Designing an antibody Fv against polynucleotide kinase

Target, polynucleotide kinase: MLLVEISNTPVIFLDIDGVLNSSISHHHAPDSEKLFFGGDWVYKPLLQAFQNFLKPSPIMIVGVSSWFSVRNEMENVQIMTGLGLIDRFLGTTDFTGGGLSRGNSVLRFVEKI

Starting heavy and light chains, each numbered sequentially: VH: EVKLLESGPGLVAPSESLSITCTISGFPLPFFGISWIRQPPGKGLEWLGVIWTDGTADFNSLFKSRLSITRDNSKSQVFLEMDSLQTDDTAMYYCAKLLTTGIIGYWGQGTSVTVSS VL: EIVMTQSPKFMSTSIGDRVNITCKATQNVNDKVTWYQQKPGQSPQALIFLAQIPDTGVPARFTGSGSGTDFTLTINNVKSEDLADYFCLQHNSKPETFGSGTKLEIK

Every structure and outcome here is computed, with binding judged from models of the complex and never measured.

Candidate 1. Heavy T56, in CDR-H2, hydrogen-bonds to target R102. What does T56I do?

Result: The change is predicted to be neutral. Isoleucine has no hydroxyl for the bond but rests against R102, so one contact may simply replace another. The starting design remains the parent sequence.

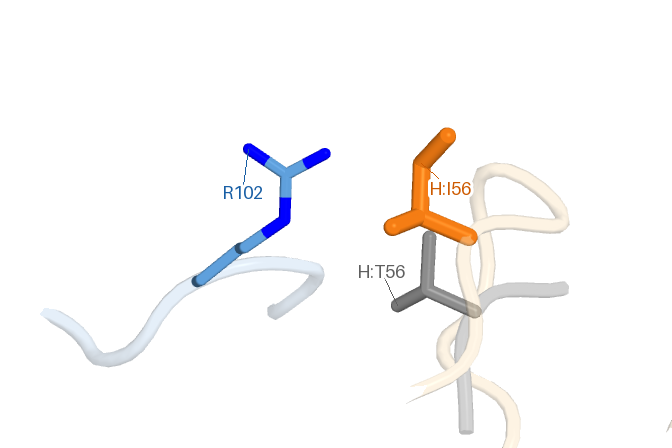
Heavy T56I beside target R102, with the old side chain gray, the new one orange and target residues blue. In every panel, a dashed line is a polar contact in that particular model; a bond that most other predictions lack is treated as absent in the text.

Candidate 2. Heavy G105, in CDR-H3, has no lasting contact with the target. How does G105R fare?

Result: Predicted affinity rises, and this becomes the parent sequence. The arginine forms a salt bridge with target D87, while heavy K97 loses its hydrogen bond to the D87 backbone. The charge pairing probably outweighs that loss.

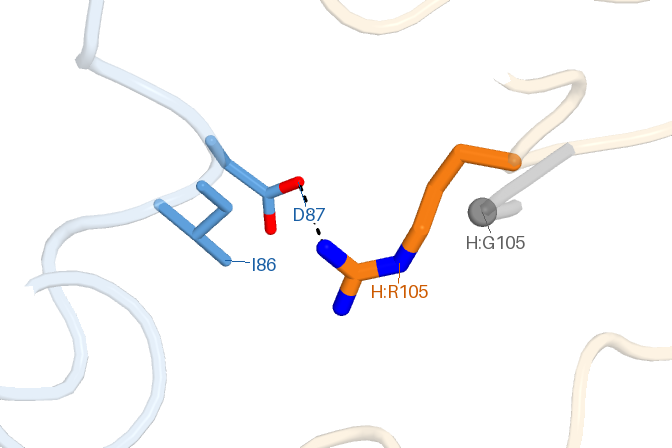
Heavy G105R with target I86 and D87.

Candidate 3. In CDR-H1, heavy P30 grazes target S7, and heavy F32 lies against target M60 and L90. What follows from P30F+F32I?

Result: There is a large predicted loss, and both changes are dropped. The complex cannot be modelled with confidence, so no new contacts can be described. Removing the ring at 32 or adding bulk at 30 could be responsible.

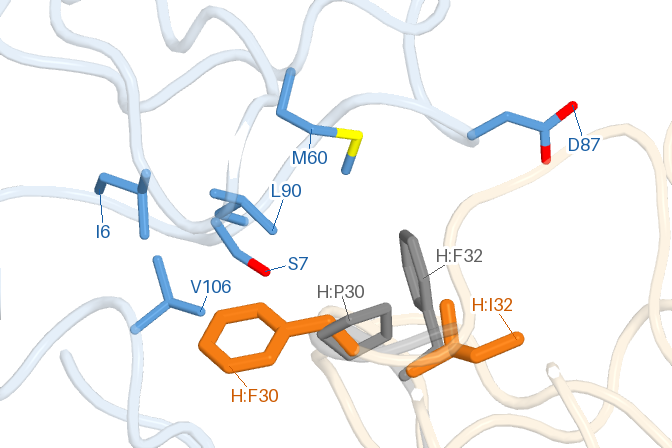
Heavy P30F+F32I with target residues including S7, M60 and L90.

Candidate 4. Heavy T101, in CDR-H3, only brushes target E73 and V77. What happens with T101A?

Result: This is predicted to boost binding and is carried forward. Alanine packs against E73. Neighboring heavy T100 now leans on target F89, giving up its bond to that backbone and its contact with target L90, and light T56 loses its bond to the target T81 backbone. A smaller side chain may let the loop settle better, though the contacts alone do not explain the gain.

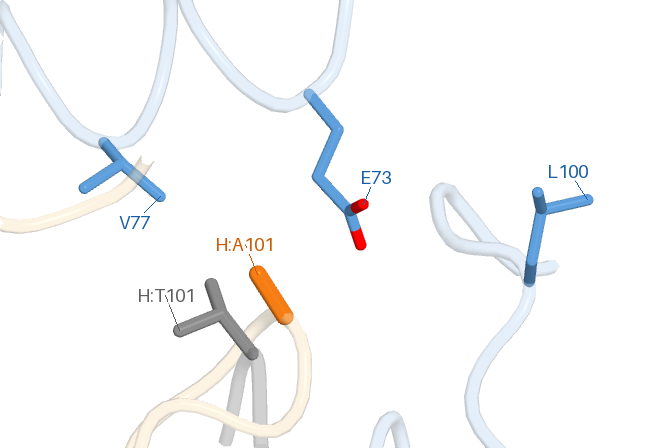
Heavy T101A with target E73, V77 and L100.

Candidate 5. Heavy T100 rests on target F89, and light D55, in CDR-L2, barely reaches target T81. What comes of heavy T100V + light D55N?

Result: The pair gives a predicted gain, and both changes enter the parent sequence. Valine contacts target F89 and L90, while asparagine remains marginal at T81. Light F49 now meets T81, light T56 regains its backbone bond there, and heavy D54 replaces heavy W52 against target G103. A methyl in place of a hydroxyl plausibly suits the nonpolar F89 and L90, but this candidate cannot divide the credit.

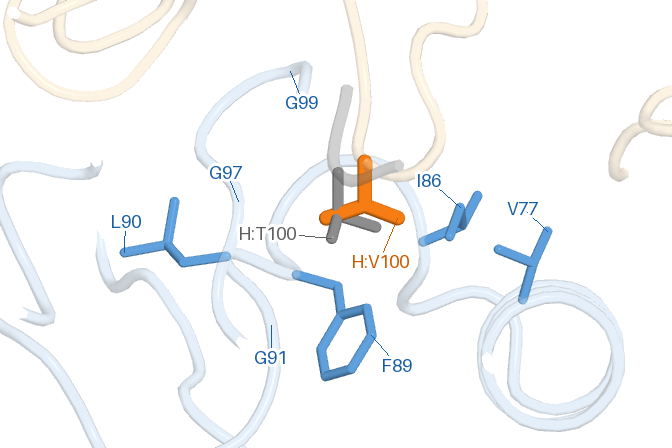
Heavy T100V with target residues including V77, I86, F89 and L90.

Candidate 6. Heavy G55, in CDR-H2, makes no consistent target contact. Does G55D matter?

Result: Predicted affinity holds level, and glycine stays. The aspartate also finds no partner, which probably explains the indifference. Elsewhere, light I53 gains contact with target M74 and light F49 leaves target T81.

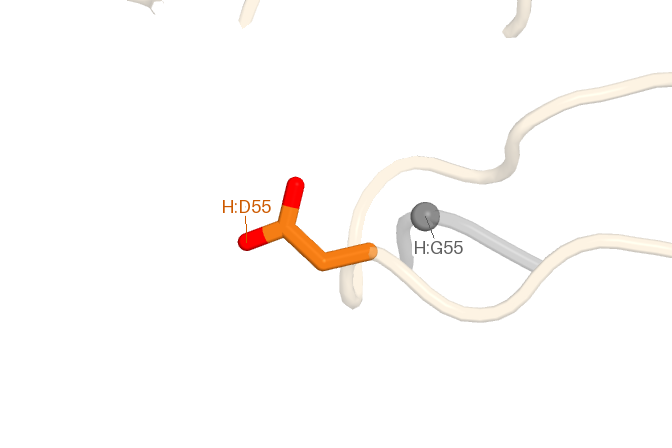
Heavy G55D, with no target residue near enough to draw.

Candidate 7. Heavy V100 sits against target F89 and L90. What if V100T restores threonine while light N55 stays?

Result: Predicted affinity falls, so valine is retained. Threonine keeps F89 but loses L90. The two side chains are nearly the same shape, which suggests that nonpolar character is what counts. This supports a contribution from valine in candidate 5, while the value of light D55N remains unclear.

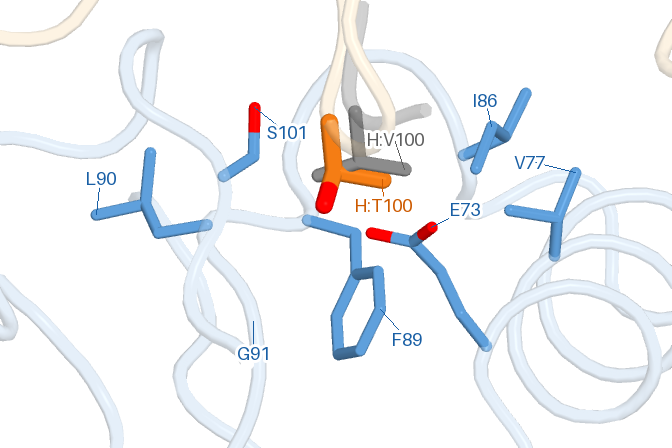
Heavy V100T with target residues including I86, F89 and L90.

Candidate 8. Heavy W52, in CDR-H2, has no stable target contact in the parent sequence. What is the effect of W52Y?

Result: The two are about equal by the score, and tryptophan stays. Tyrosine reaches target R102 and G103, but heavy D54 loses G103. Contacts with this target loop may be largely interchangeable.

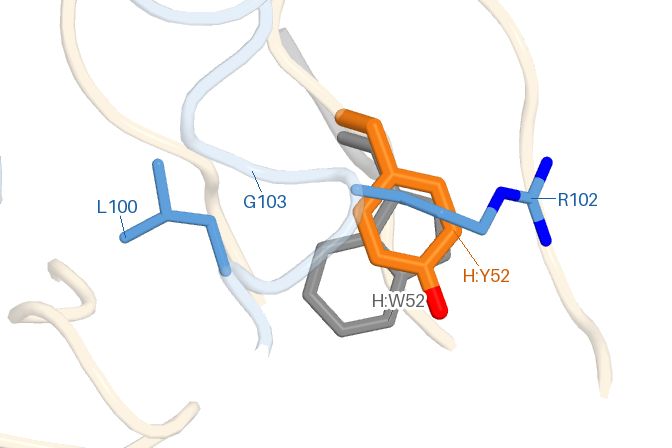
Heavy W52Y with target L100, R102 and G103.

Candidate 9. Light N30, in CDR-L1, does not steadily engage the target. What about N30G?

Result: This is predicted to be neutral and is not adopted. Glycine makes no regular contact either, so the side chain appears dispensable to the modelled interface.

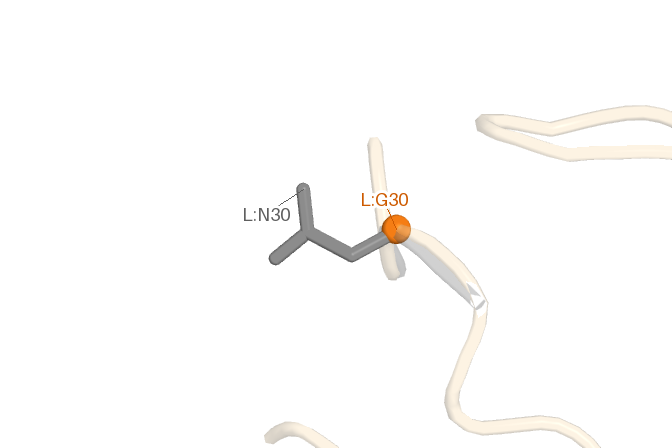
Light N30G, with no target residue within drawing range.

Candidate 10. Heavy W52 lacks a steady partner, while heavy V100 covers target F89 and L90. How does W52L+V100D compare?

Result: It is far inferior by the score and is set aside. Leucine finds no steady partner. Aspartate loses the F89 and L90 packing and puts a negative charge near target E73, and heavy F31 shifts from target V106 to I113. Repulsion and lost nonpolar contact are the likely causes, consistent with candidate 7, although W52L may contribute.

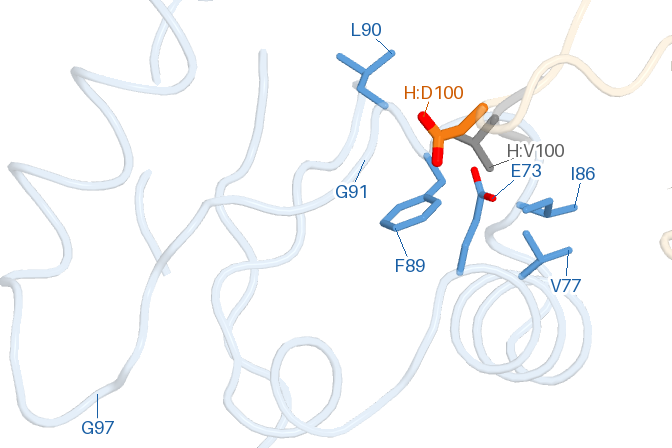
Heavy V100D with target residues including E73, F89 and L90.

Candidate 11. Heavy L99, in CDR-H3, lightly touches target I86 and D87. Where does L99Y lead?

Result: It is predicted to be strongly deleterious, so leucine stays. Tyrosine packs against both residues and hydrogen-bonds to D87. However, light F49 and T56 both lose target T81, and heavy D54 loses target G103. The larger ring may push the antibody into a poorer fit despite its own added contacts.

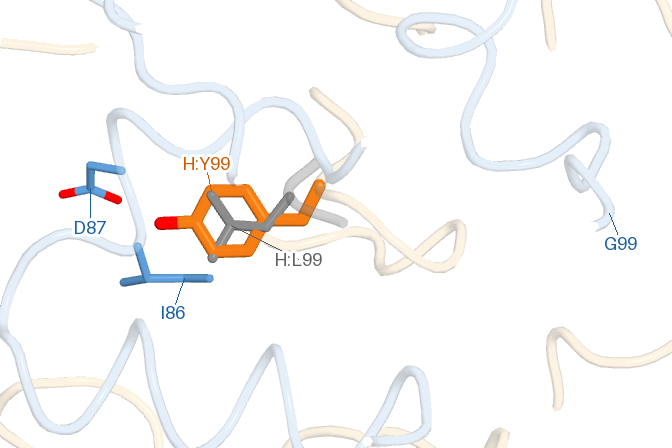
Heavy L99Y with target I86, D87 and G99.

Candidate 12. Heavy D54, in CDR-H2, lies against target G103. What does D54T bring?

Result: Predicted binding is essentially unchanged, and the parent sequence stands. Threonine makes no steady contact, heavy F31 loses target V106, and heavy K97 recovers its bond to the target D87 backbone. The G103 contact seems to be worth little.

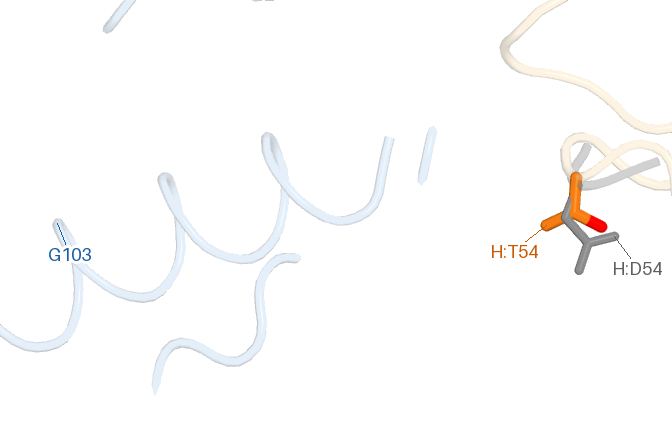
Heavy D54T with target G103.

Candidate 13. Heavy P30 now skims target S105, and heavy F31 nestles among target I6, S7, T9, L90 and V106. What happens with P30Q+F31S?

Result: Predicted affinity falls sharply, and neither change is kept. Glutamine hydrogen-bonds to target T9 and the S7 backbone, but serine only grazes target T9, L90 and L100. The new bonds probably cannot replace an aromatic ring on a largely nonpolar patch, though neither change is tested alone.

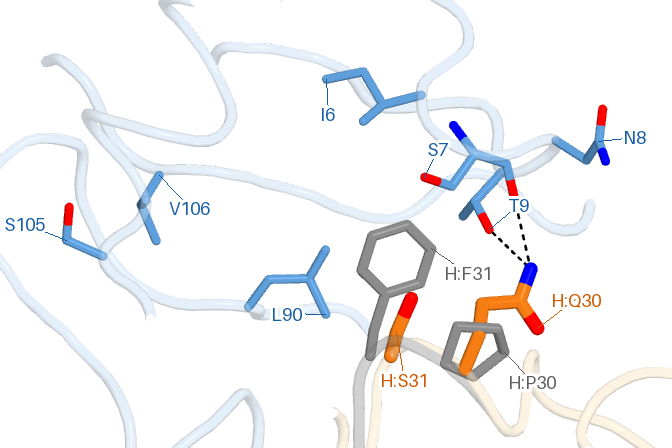
Heavy P30Q+F31S with target residues including I6, S7, T9, L90 and V106.

Candidate 14. Heavy P28, in CDR-H1, packs against target T9 and M60. How does P28W do?

Result: The change is predicted to diminish binding greatly and is discarded. Tryptophan contacts target S7 and T9 but not M60, while heavy F31 leaves S7 and picks up target M60 and F109. The bulky ring, or the loss of proline's rigidity, may disturb the loop's fit.

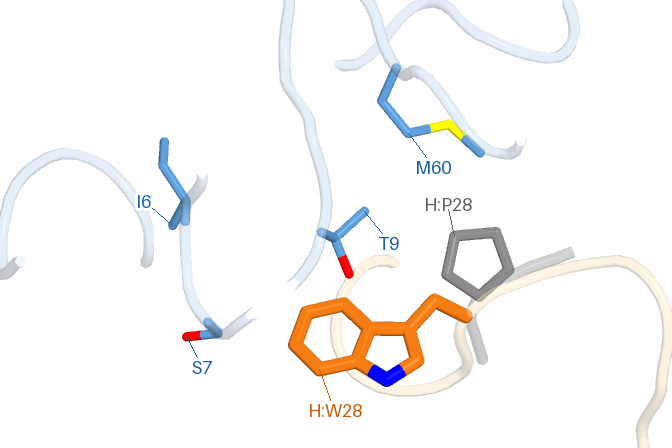
Heavy P28W with target I6, S7, T9 and M60.

Candidate 15. Heavy P30 has only a glancing contact with target S105. What does P30S do by itself?

Result: There is no clear predicted gain or loss, and proline stays. Serine just brushes target S7 and S105. Proline thus seems unnecessary here, which casts suspicion on the changes at 32 and 31 in candidates 3 and 13, without clearing the larger residues tried at 30.

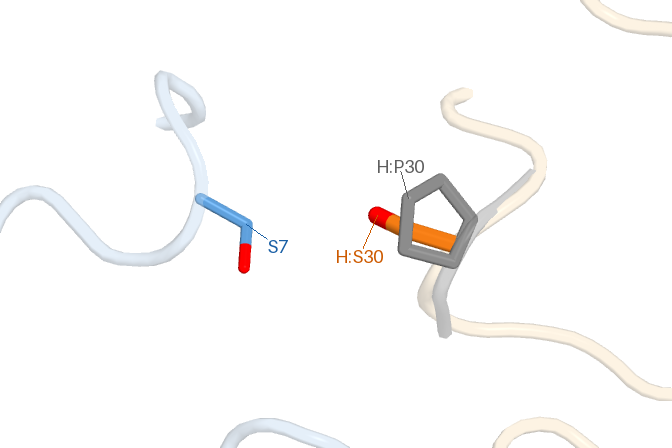
Heavy P30S with target S7.

The best design overall is candidate 5, carrying heavy T100V+T101A+G105R and light D55N. It has a confidently modelled interface and a large predicted gain over the start.

Final sequences: VH: EVKLLESGPGLVAPSESLSITCTISGFPLPFFGISWIRQPPGKGLEWLGVIWTDGTADFNSLFKSRLSITRDNSKSQVFLEMDSLQTDDTAMYYCAKLLVAGIIRYWGQGTSVTVSS VL: EIVMTQSPKFMSTSIGDRVNITCKATQNVNDKVTWYQQKPGQSPQALIFLAQIPNTGVPARFTGSGSGTDFTLTINNVKSEDLADYFCLQHNSKPETFGSGTKLEIK

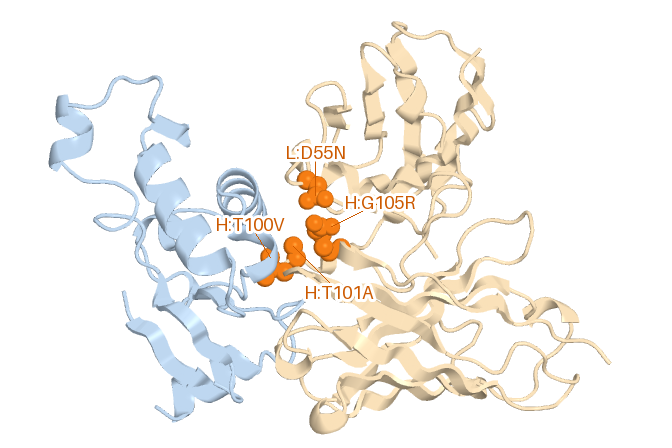
The final complex, with the target pale blue, the binder pale orange and side chains that differ from the start as orange spheres.

What does this target want from a binder? In CDR-H3, the predictions favor a compact nonpolar residue at heavy 100 against target F89 and L90, a small one at heavy 101 beside target E73, and arginine at heavy 105 to pair with target D87. In CDR-H1, they favor keeping heavy P28, F31 and F32 over target I6, T9, M60, L90 and V106, although the evidence for the two aromatic rings comes from paired changes.

Heavy Y106 also hydrogen-bonds to target D87, light K32 pairs with target E73, and light D31, F49, L50, I53 and T56 line the target helix from M74 to T81, but none of these is varied. The single changes tried at heavy 30, 52, 54, 55 and 56 and light 30 make little predicted difference. The predictions argue against large rings at heavy 28 or 99, a polar or acidic residue at heavy 100, and trading nonpolar packing in CDR-H1 for extra hydrogen bonds.